# Nanobody substitutions at an interface with a HicB antitoxin

We start with a nanobody of 117 residues, modelled with all three CDR loops against a type II toxin-antitoxin system HicB family antitoxin from Oscillatoriophycideae. It sits across a surface made of strands and a neighbouring helix. Every structure here is predicted, and every binding outcome is computed from those structures, not measured.

The target sequence is: MKNMMEYKGYFASVSYSDEDNIFYGKVEYIRSLISFEGNDVTSLRLNFQEAVDDYITMCEEKGIEPEKSFEGSFKVKTDK

The starting nanobody is: QVQLQESGGGLVQPGGSLRLSCAASGFTYSIQSGRWYRQAPGEEREFVAFILRRDGYTNYADSVKGRFTISRDNGKNTLYLQMNSLKPEDTAVYFCVARGLLSGPSWGQGTQVTVSS

Modelled complex:
Amino acid sequence: MKNMMEYKGYFASVSYSDEDNIFYGKVEYIRSLISFEGNDVTSLRLNFQEAVDDYITMCEEKGIEPEKSFEGSFKVKTDK
Amino acid sequence: QVQLQESGGGLVQPGGSLRLSCAASGFTYSIQSGRWYRQAPGEEREFVAFILRRDGYTNYADSVKGRFTISRDNGKNTLYLQMNSLKPEDTAVYFCVARGLLSGPSWGQGTQVTVSS
């Protein structure tokens, strides 16, 4: 996947907020909102990885299956 | 439901100090980042201060640098804004904004700070 960070099969975009003077990112190709921020690329990558790990842990605690990125798995979307 | 509650606002004389608090509840995990904004009557909201959890990076609006300090407690889920050397132009409603790892930004209701003799 070009121009995105990848971790455990999730892909995230990277952007910069001039108003807040901060880098931010969002996990793409899923319906859940997983976003993170960092003051440089290294910090942003670490926060991305932590956000994914926390998402997976939350799903385990609630007994639900983590949403998989369809870009990395080619799964058919459902409307539900 | 994520909820933020600001406190610590009030009336203070020029040159005085106030400490604002923002208690967050309903986050599954620690606050990832926190911000303070302020809005004076008839003006747009303006950025005041920002803090990241991981490395403690902070950033401030030029108008408050050296006078205001954003911080968080070591436990989690509470943001602070220490305001020193207050000026009449600091008069505004101050809003806390926090982002968790699995949620978008949440805004508090705001707390009034009035700097007047």

Numbering runs sequentially along each chain, without an antibody scheme, and residues are the binder's unless I assign them to the target.

On the strand side, Ser33, Arg35 and Arg99 converge on target Glu37, while Arg35 and framework Tyr37 reach target Asp20 in a loop. Gln32 rests on target Phe36, and Phe50, Leu52 and Tyr57 cover target Ile22 and Glu37 through Asn39. Along the helix, Arg53 and Arg54 pair with target Glu50, and Tyr29, Leu101 and Leu102 lie over target Ala51, Asp54, Tyr55 and Met58. Each trial makes substitutions in the best design so far.

1. We begin in CDR3 with G104P. In silico, affinity is on par with the starting design, which we keep. Gly104 only grazes target Leu33, and the proline ring settles against it, but Gln32 loses its packing on target Phe36. The two changes may offset each other.

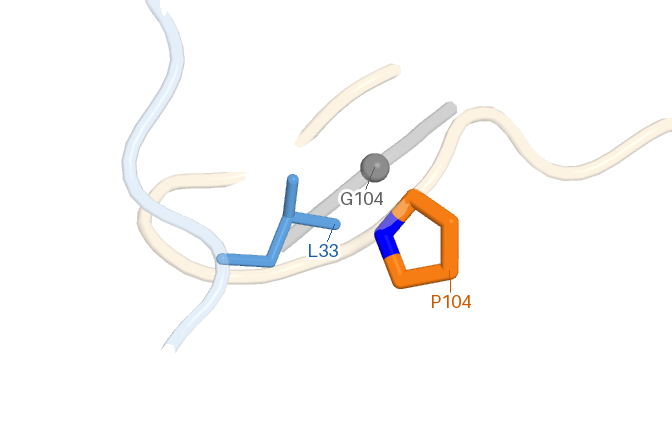
G104P beside target Leu33, with the old side chain gray, the new one orange and target residues blue. Throughout, dashed lines are the polar contacts of just the one model drawn; the text follows the consensus of the predictions, so the two can differ.

2. Next comes S33D+Y57K, in CDR1 and CDR2. Predicted target engagement is reduced, and the variant has no reliable pose. Ser33 normally hydrogen-bonds to target Glu37, where aspartate would bring like charges together, and Tyr57 lies on target Ile22 and Asn39, where lysine would offer no ring. Either could be responsible.

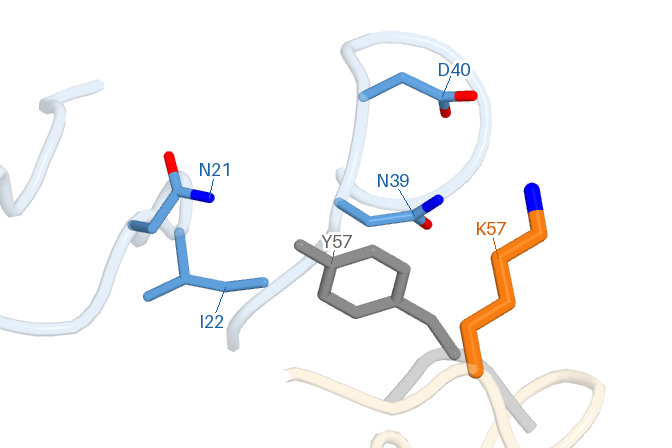
Y57K, with the variant laid onto the earlier design's pose, near target Asn21, Ile22, Asn39 and Asp40.

3. With R99K in CDR3, the modelled nanobody binds about as favorably as before, so arginine stays. Arg99 hydrogen-bonds to target Ser35 and forms a salt bridge with target Glu37. Lysine gives up the bridge but packs against that serine and bonds to its backbone, apparently a fair exchange.

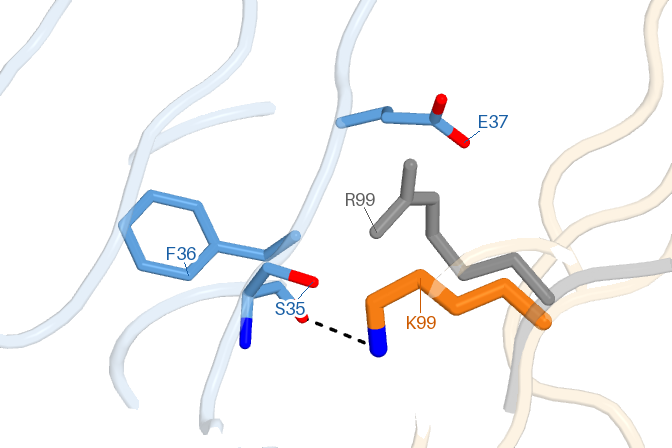
R99K with target Ser35, Phe36 and Glu37.

4. Now take Q32L+L102H, in CDR1 and CDR3. Computed affinity declines, and the complex cannot be placed with confidence. In the parent, Gln32 contacts target Phe36, and Leu102 lies against target Tyr55 and Met58. A more polar histidine may suit that greasy patch poorly, though we cannot separate the two substitutions.

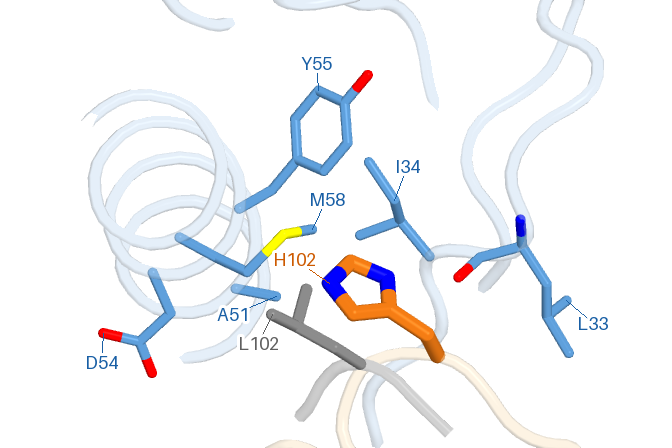
L102H among target Leu33, Ile34, Ala51, Asp54, Tyr55 and Met58.

5. The substitution here is L101Y, in CDR3. Predicted engagement improves greatly, and this becomes the best design so far. Leucine touches only the helix, at target Ala51 and Asp54. Tyrosine packs against target Phe36, Asn47, Glu50 and Ala51, hydrogen-bonds to that asparagine and glutamate, and makes a backbone-to-backbone hydrogen bond with target Ser35. Elsewhere, Gln32 gains a bond to the backbone of target Glu37 and Leu102 reaches target Ile34, while Tyr37 loses its bond to target Asp20. A ring with a polar tip seems well suited to spanning strand and helix.

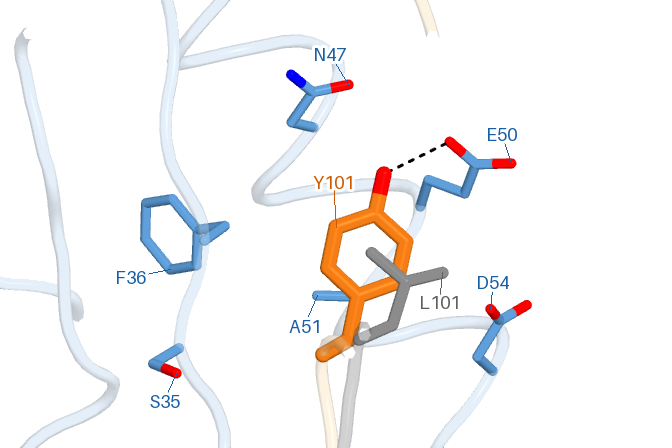
L101Y among target Ser35, Phe36, Asn47, Glu50, Ala51 and Asp54.

6. Next door we have L102I. In the model, it binds less favorably than the best design so far, which now carries Tyr101. Both isomers contact target Tyr55 and Met58, but isoleucine trades target Ile34 for target Asp54. Branching closer to the backbone may keep it from the hydrophobic strand residue.

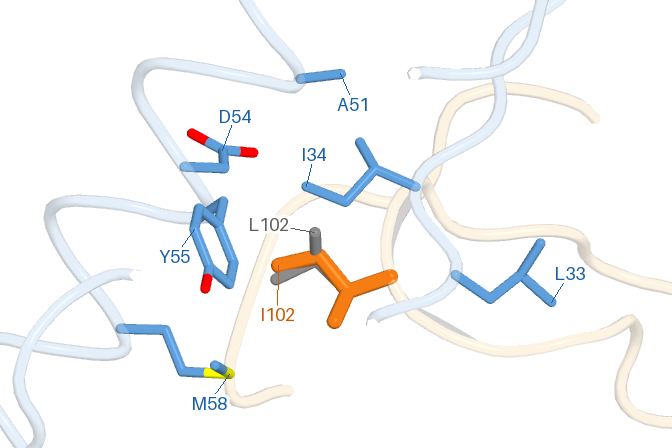
L102I with target Leu33, Ile34, Ala51, Asp54, Tyr55 and Met58.

7. We move to CDR2 for L52K. In silico, affinity falls sharply, and no dependable pose emerges. Leu52 lies across target Glu37, Gly38 and Asn39. A lysine near glutamate might look attractive, but this spot probably needs close nonpolar packing, and burying a charge is costly.

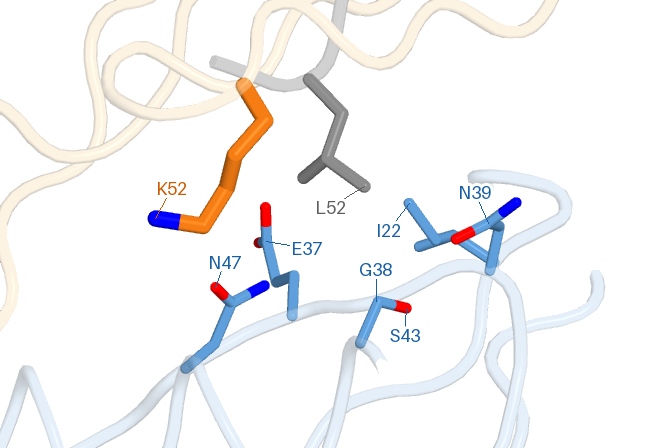
L52K near target Ile22, Glu37, Gly38, Asn39, Ser43 and Asn47.

8. F27W+R54I changes CDR1 and CDR2, and predicted engagement is reduced. Neither ring at position 27 makes lasting contact with the target. Isoleucine at 54 keeps the packing on target Leu46 and Asn47 and adds target Ser43, but loses arginine's salt bridge to target Glu50 and hydrogen bond to target Asn47. Asp55 also ends up near the like charge of target Asp40, and Tyr57 leaves target Ile22. The lost polar contacts are a plausible cause, although the tryptophan may contribute.

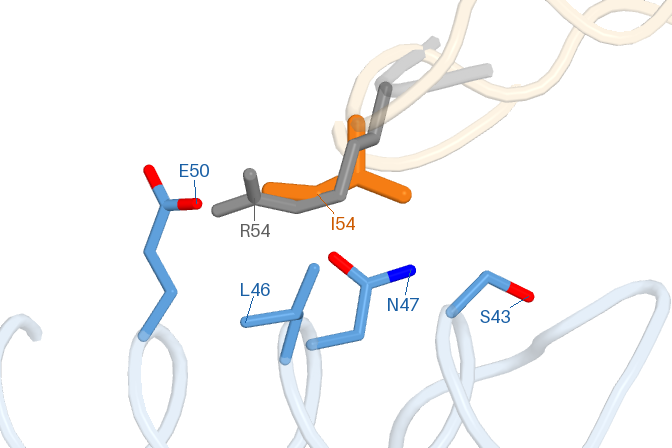
R54I with target Ser43, Leu46, Asn47 and Glu50.

9. Consider R35D+G104Y, in CDR1 and CDR3. The variant is modelled to bind far less favorably, with no trustworthy placement. Arg35 bridges target Asp20 and Glu37, so an aspartate there would probably be repelled by both. Tyrosine also adds bulk where Gly104 just brushes target Leu33 and Ser35, and its share of the loss is unknown.

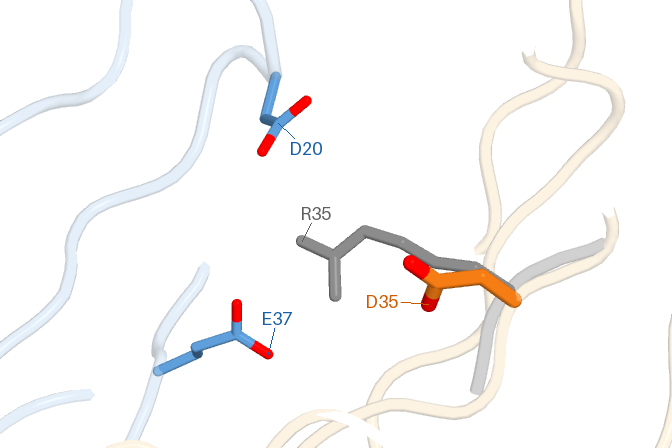
R35D, with the variant laid onto the earlier design's pose, beside target Asp20 and Glu37.

10. R35Y changes that arginine alone. Computed affinity declines. Tyrosine hydrogen-bonds to target Glu37, but the salt bridges to target Asp20 and Glu37 are gone, and a new bond from Ser30 to target Glu50 does not make up the difference. This suggests that the positive charge itself matters.

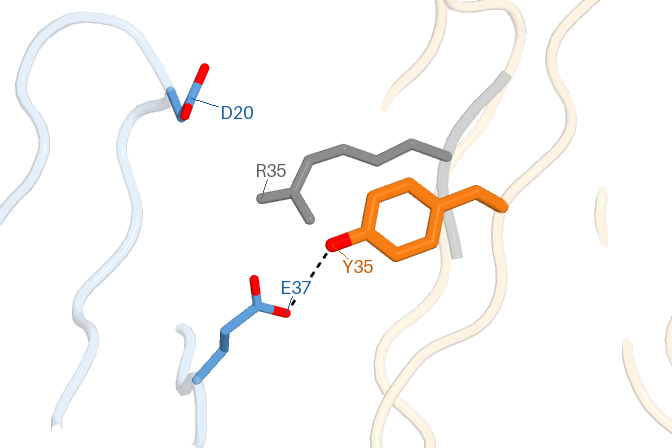
R35Y beside target Asp20 and Glu37.

11. Back in CDR2, we have Y57N. Predicted engagement is greatly reduced. In the best design so far, Tyr57 hydrogen-bonds to target Asn21 and rests on target Ile22 and Asn39; asparagine keeps only the last of these. Leu52 also loses target Asn39, and Arg54 its bond to target Asn47, so the ring may both cover the target and support its own loop.

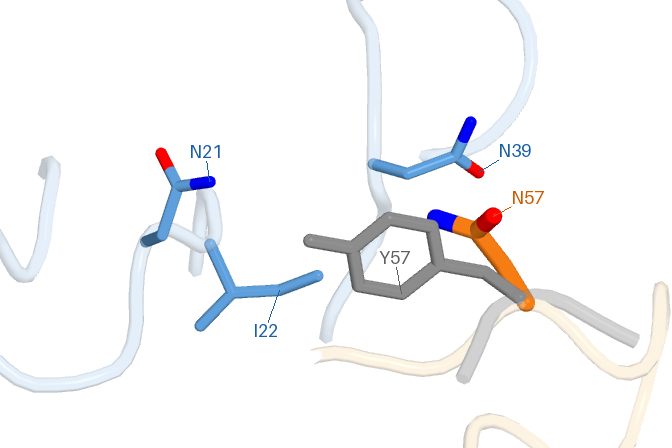
Y57N with target Asn21, Ile22 and Asn39.

12. Y101W puts a larger ring in CDR3. In the modelled complex, it binds far less favorably. Tryptophan keeps tyrosine's packing partners and the backbone bond to target Ser35, and adds packing and a hydrogen bond with target Asp54. It loses the hydrogen bonds to target Asn47 and Glu50. Tyrosine's size and hydroxyl position appear to matter more than extra contact.

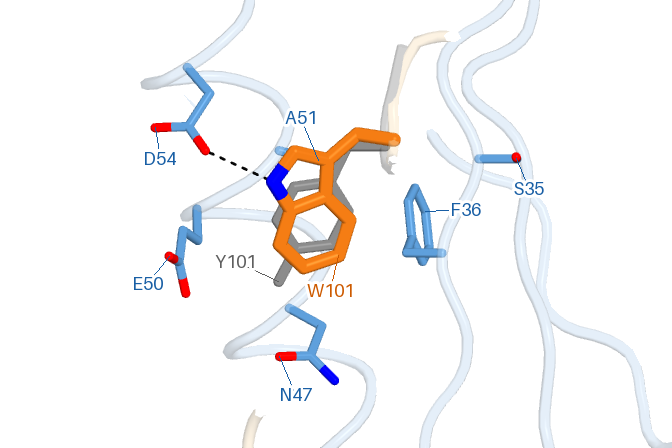
Y101W among target Ser35, Phe36, Asn47, Glu50, Ala51 and Asp54.

13. Staying in CDR3, we have L102F+G104P. In silico, affinity improves, and both substitutions join Tyr101 in the best design so far. Phenylalanine keeps leucine's contacts with target Ile34, Tyr55 and Met58 and adds target Asp54, while proline leans on target Leu33, which glycine hardly reached. Thr28 now contacts target Met58, and Tyr29 bonds to that residue's backbone. Asp55 gains a hydrogen bond to target Asn47 as Arg54 and Tyr101 lose theirs, and Tyr57 slips off target Ile22. Fuller coverage of the hydrophobic patch may explain the gain. Proline alone made little difference in trial 1, but that was another background, so the credit goes to the pair.

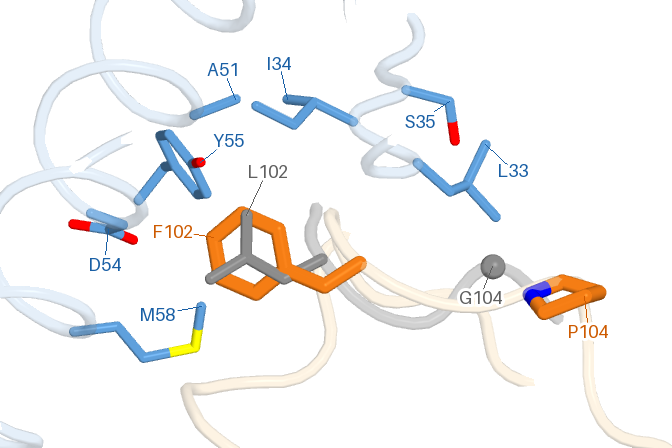
L102F+G104P with target Leu33, Ile34, Ser35, Ala51, Asp54, Tyr55 and Met58.

14. L52Y+Y57R alters CDR2. Predicted engagement drops steeply, and the pose is too uncertain to interpret. Beforehand, Leu52 sits on target Glu37 and Gly38, and Tyr57 on target Asn39. Crowding at 52 or loss of the ring at 57 could be the cause, since both positions have proved sensitive.

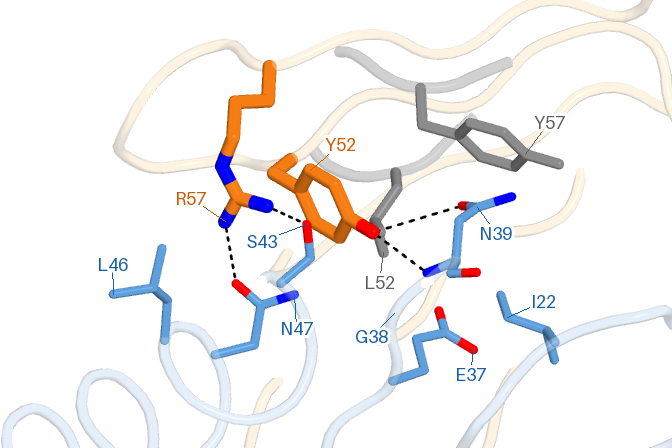
L52Y+Y57R near target Ile22, Glu37, Gly38, Asn39, Ser43, Leu46 and Asn47.

15. In the same loop, R54M+Y57T is computed to bind far less favorably than the best design so far. Methionine preserves packing on target Leu46 and Asn47 but cannot form the salt bridge with target Glu50. Threonine replaces ring packing on target Asn39 with a hydrogen bond. Thr28 and Tyr29 also lose contacts on the target helix. This fits a need for charge at 54, a ring at 57, or both.

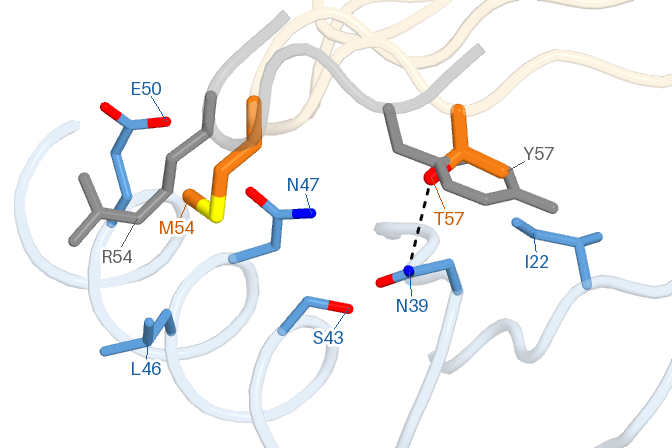
R54M+Y57T with target Ile22, Asn39, Ser43, Leu46, Asn47 and Glu50.

16. Next is P105E, in CDR3. Predicted engagement is comparable, and we keep proline. Neither residue holds a steady contact with the target, which probably explains why an added negative charge is tolerated despite the acidic binding site.

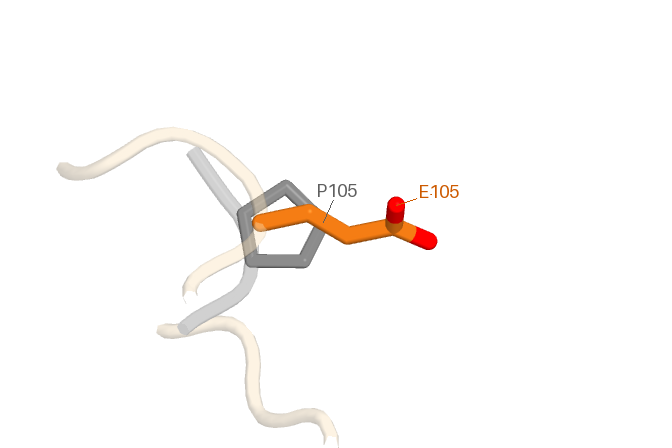
P105E, with no target residue close enough to be drawn.

17. With L52V in CDR2, the modelled variant binds far less favorably. Where leucine packs against target Glu37 and Gly38, valine only skims target Ile22, Glu37 and Asn47. Gln32 also loses its contacts with target Ser35 and Phe36, and Asp55 its bond to target Asn47. Being nonpolar is apparently not enough, and leucine's reach and shape seem to count.

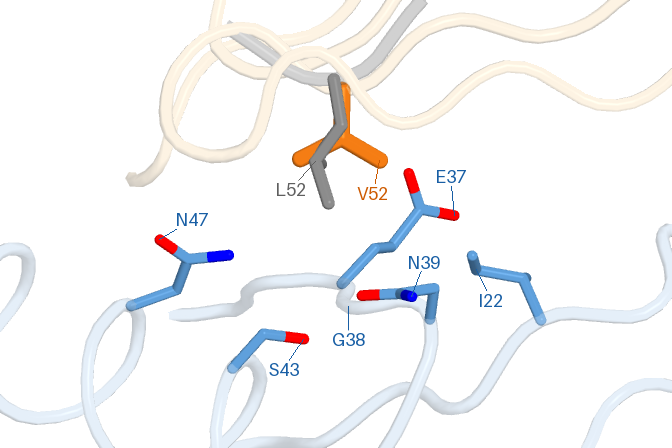
L52V near target Ile22, Glu37, Gly38, Asn39, Ser43 and Asn47.

18. T28V+Y101R changes CDR1 and CDR3. In silico, affinity declines sharply. Valine loses threonine's contact with target Met58. Arginine keeps the backbone bond to target Ser35 and forms salt bridges with target Glu50 and Asp54, but no longer touches target Phe36. Tyr29 and Asp55 lose contacts on the helix too. Salt bridges may be a poor replacement for aromatic packing here, though neither substitution is tested alone.

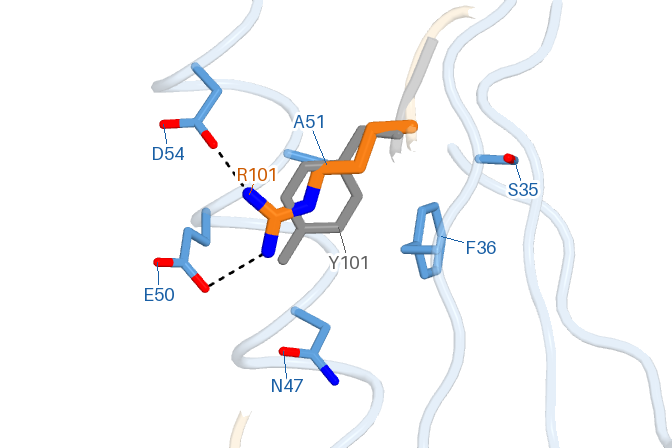
Y101R among target Ser35, Phe36, Asn47, Glu50, Ala51 and Asp54.

19. T28Y+R35N falls within CDR1. Predicted engagement is reduced. Tyr28 keeps the contact with target Met58, adds target Lys62 and hydrogen-bonds to target Glu61. Asn35, however, scarcely reaches target Asp20 and loses arginine's salt bridges, while Tyr29 and Asp55 lose hydrogen bonds to the helix. Given trial 10, the missing charge is the likelier cause, and the value of Tyr28 remains open.

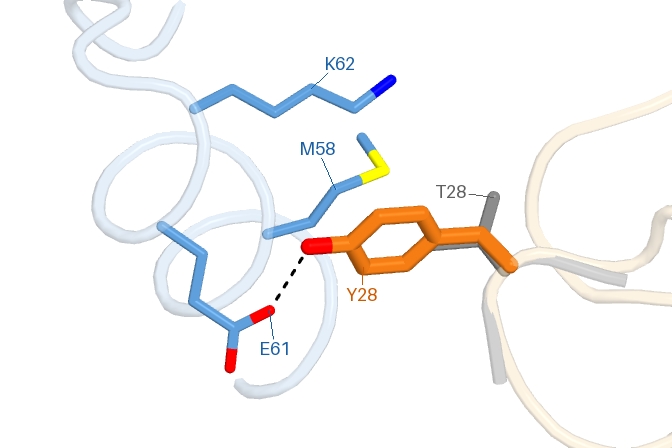
T28Y with target Met58, Glu61 and Lys62.

The best design overall is the one from trial 13, carrying L101Y+L102F+G104P. It is predicted to bind far more favorably than the starting nanobody, and its interface is modelled with confidence.

Its sequence is: QVQLQESGGGLVQPGGSLRLSCAASGFTYSIQSGRWYRQAPGEEREFVAFILRRDGYTNYADSVKGRFTISRDNGKNTLYLQMNSLKPEDTAVYFCVARGYFSPPSWGQGTQVTVSS

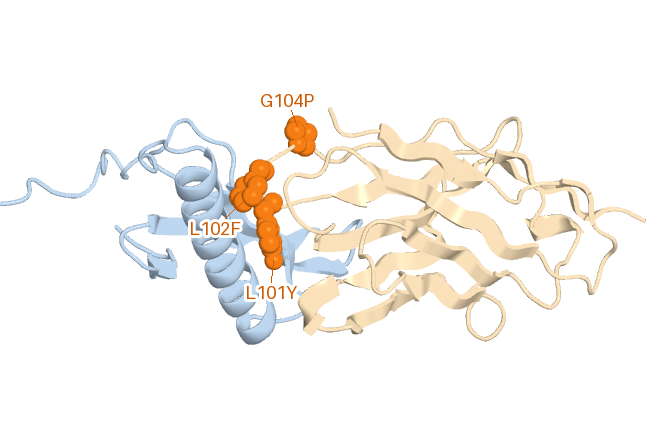
The whole final complex, with the target pale blue, the binder pale orange and the side chains that differ from the start as orange spheres.

So what does this target want from a binder? In CDR3, the predictions favor tyrosine at 101, with its ring against target Phe36 and Ala51, a hydrogen bond to target Glu50 and its backbone paired with target Ser35. They favor phenylalanine at 102 together with proline at 104, covering target Leu33, Ile34, Tyr55 and Met58. In CDR2, they favor leucine at 52 over target Glu37 and Gly38, and tyrosine at 57 against target Asn39. They also favor positive charge in particular places: arginine at 35 for target Asp20 and Glu37, and probably arginine at 54 for target Glu50, although that position changes only in paired substitutions.

Lysine at 99 and glutamate at 105 are tolerated, with no predicted gain. The changes to avoid, according to the models, are removing the charge at 35, shortening or charging 52, replacing the ring at 57 with a small polar group, enlarging 101 to tryptophan and putting isoleucine at 102. Although this surface is acidic, every variant that puts lysine or arginine at packing positions 52, 57 or 101 is predicted to bind less well, so the models favor keeping the arginines at 35 and 54 and fitting the packing sites by shape.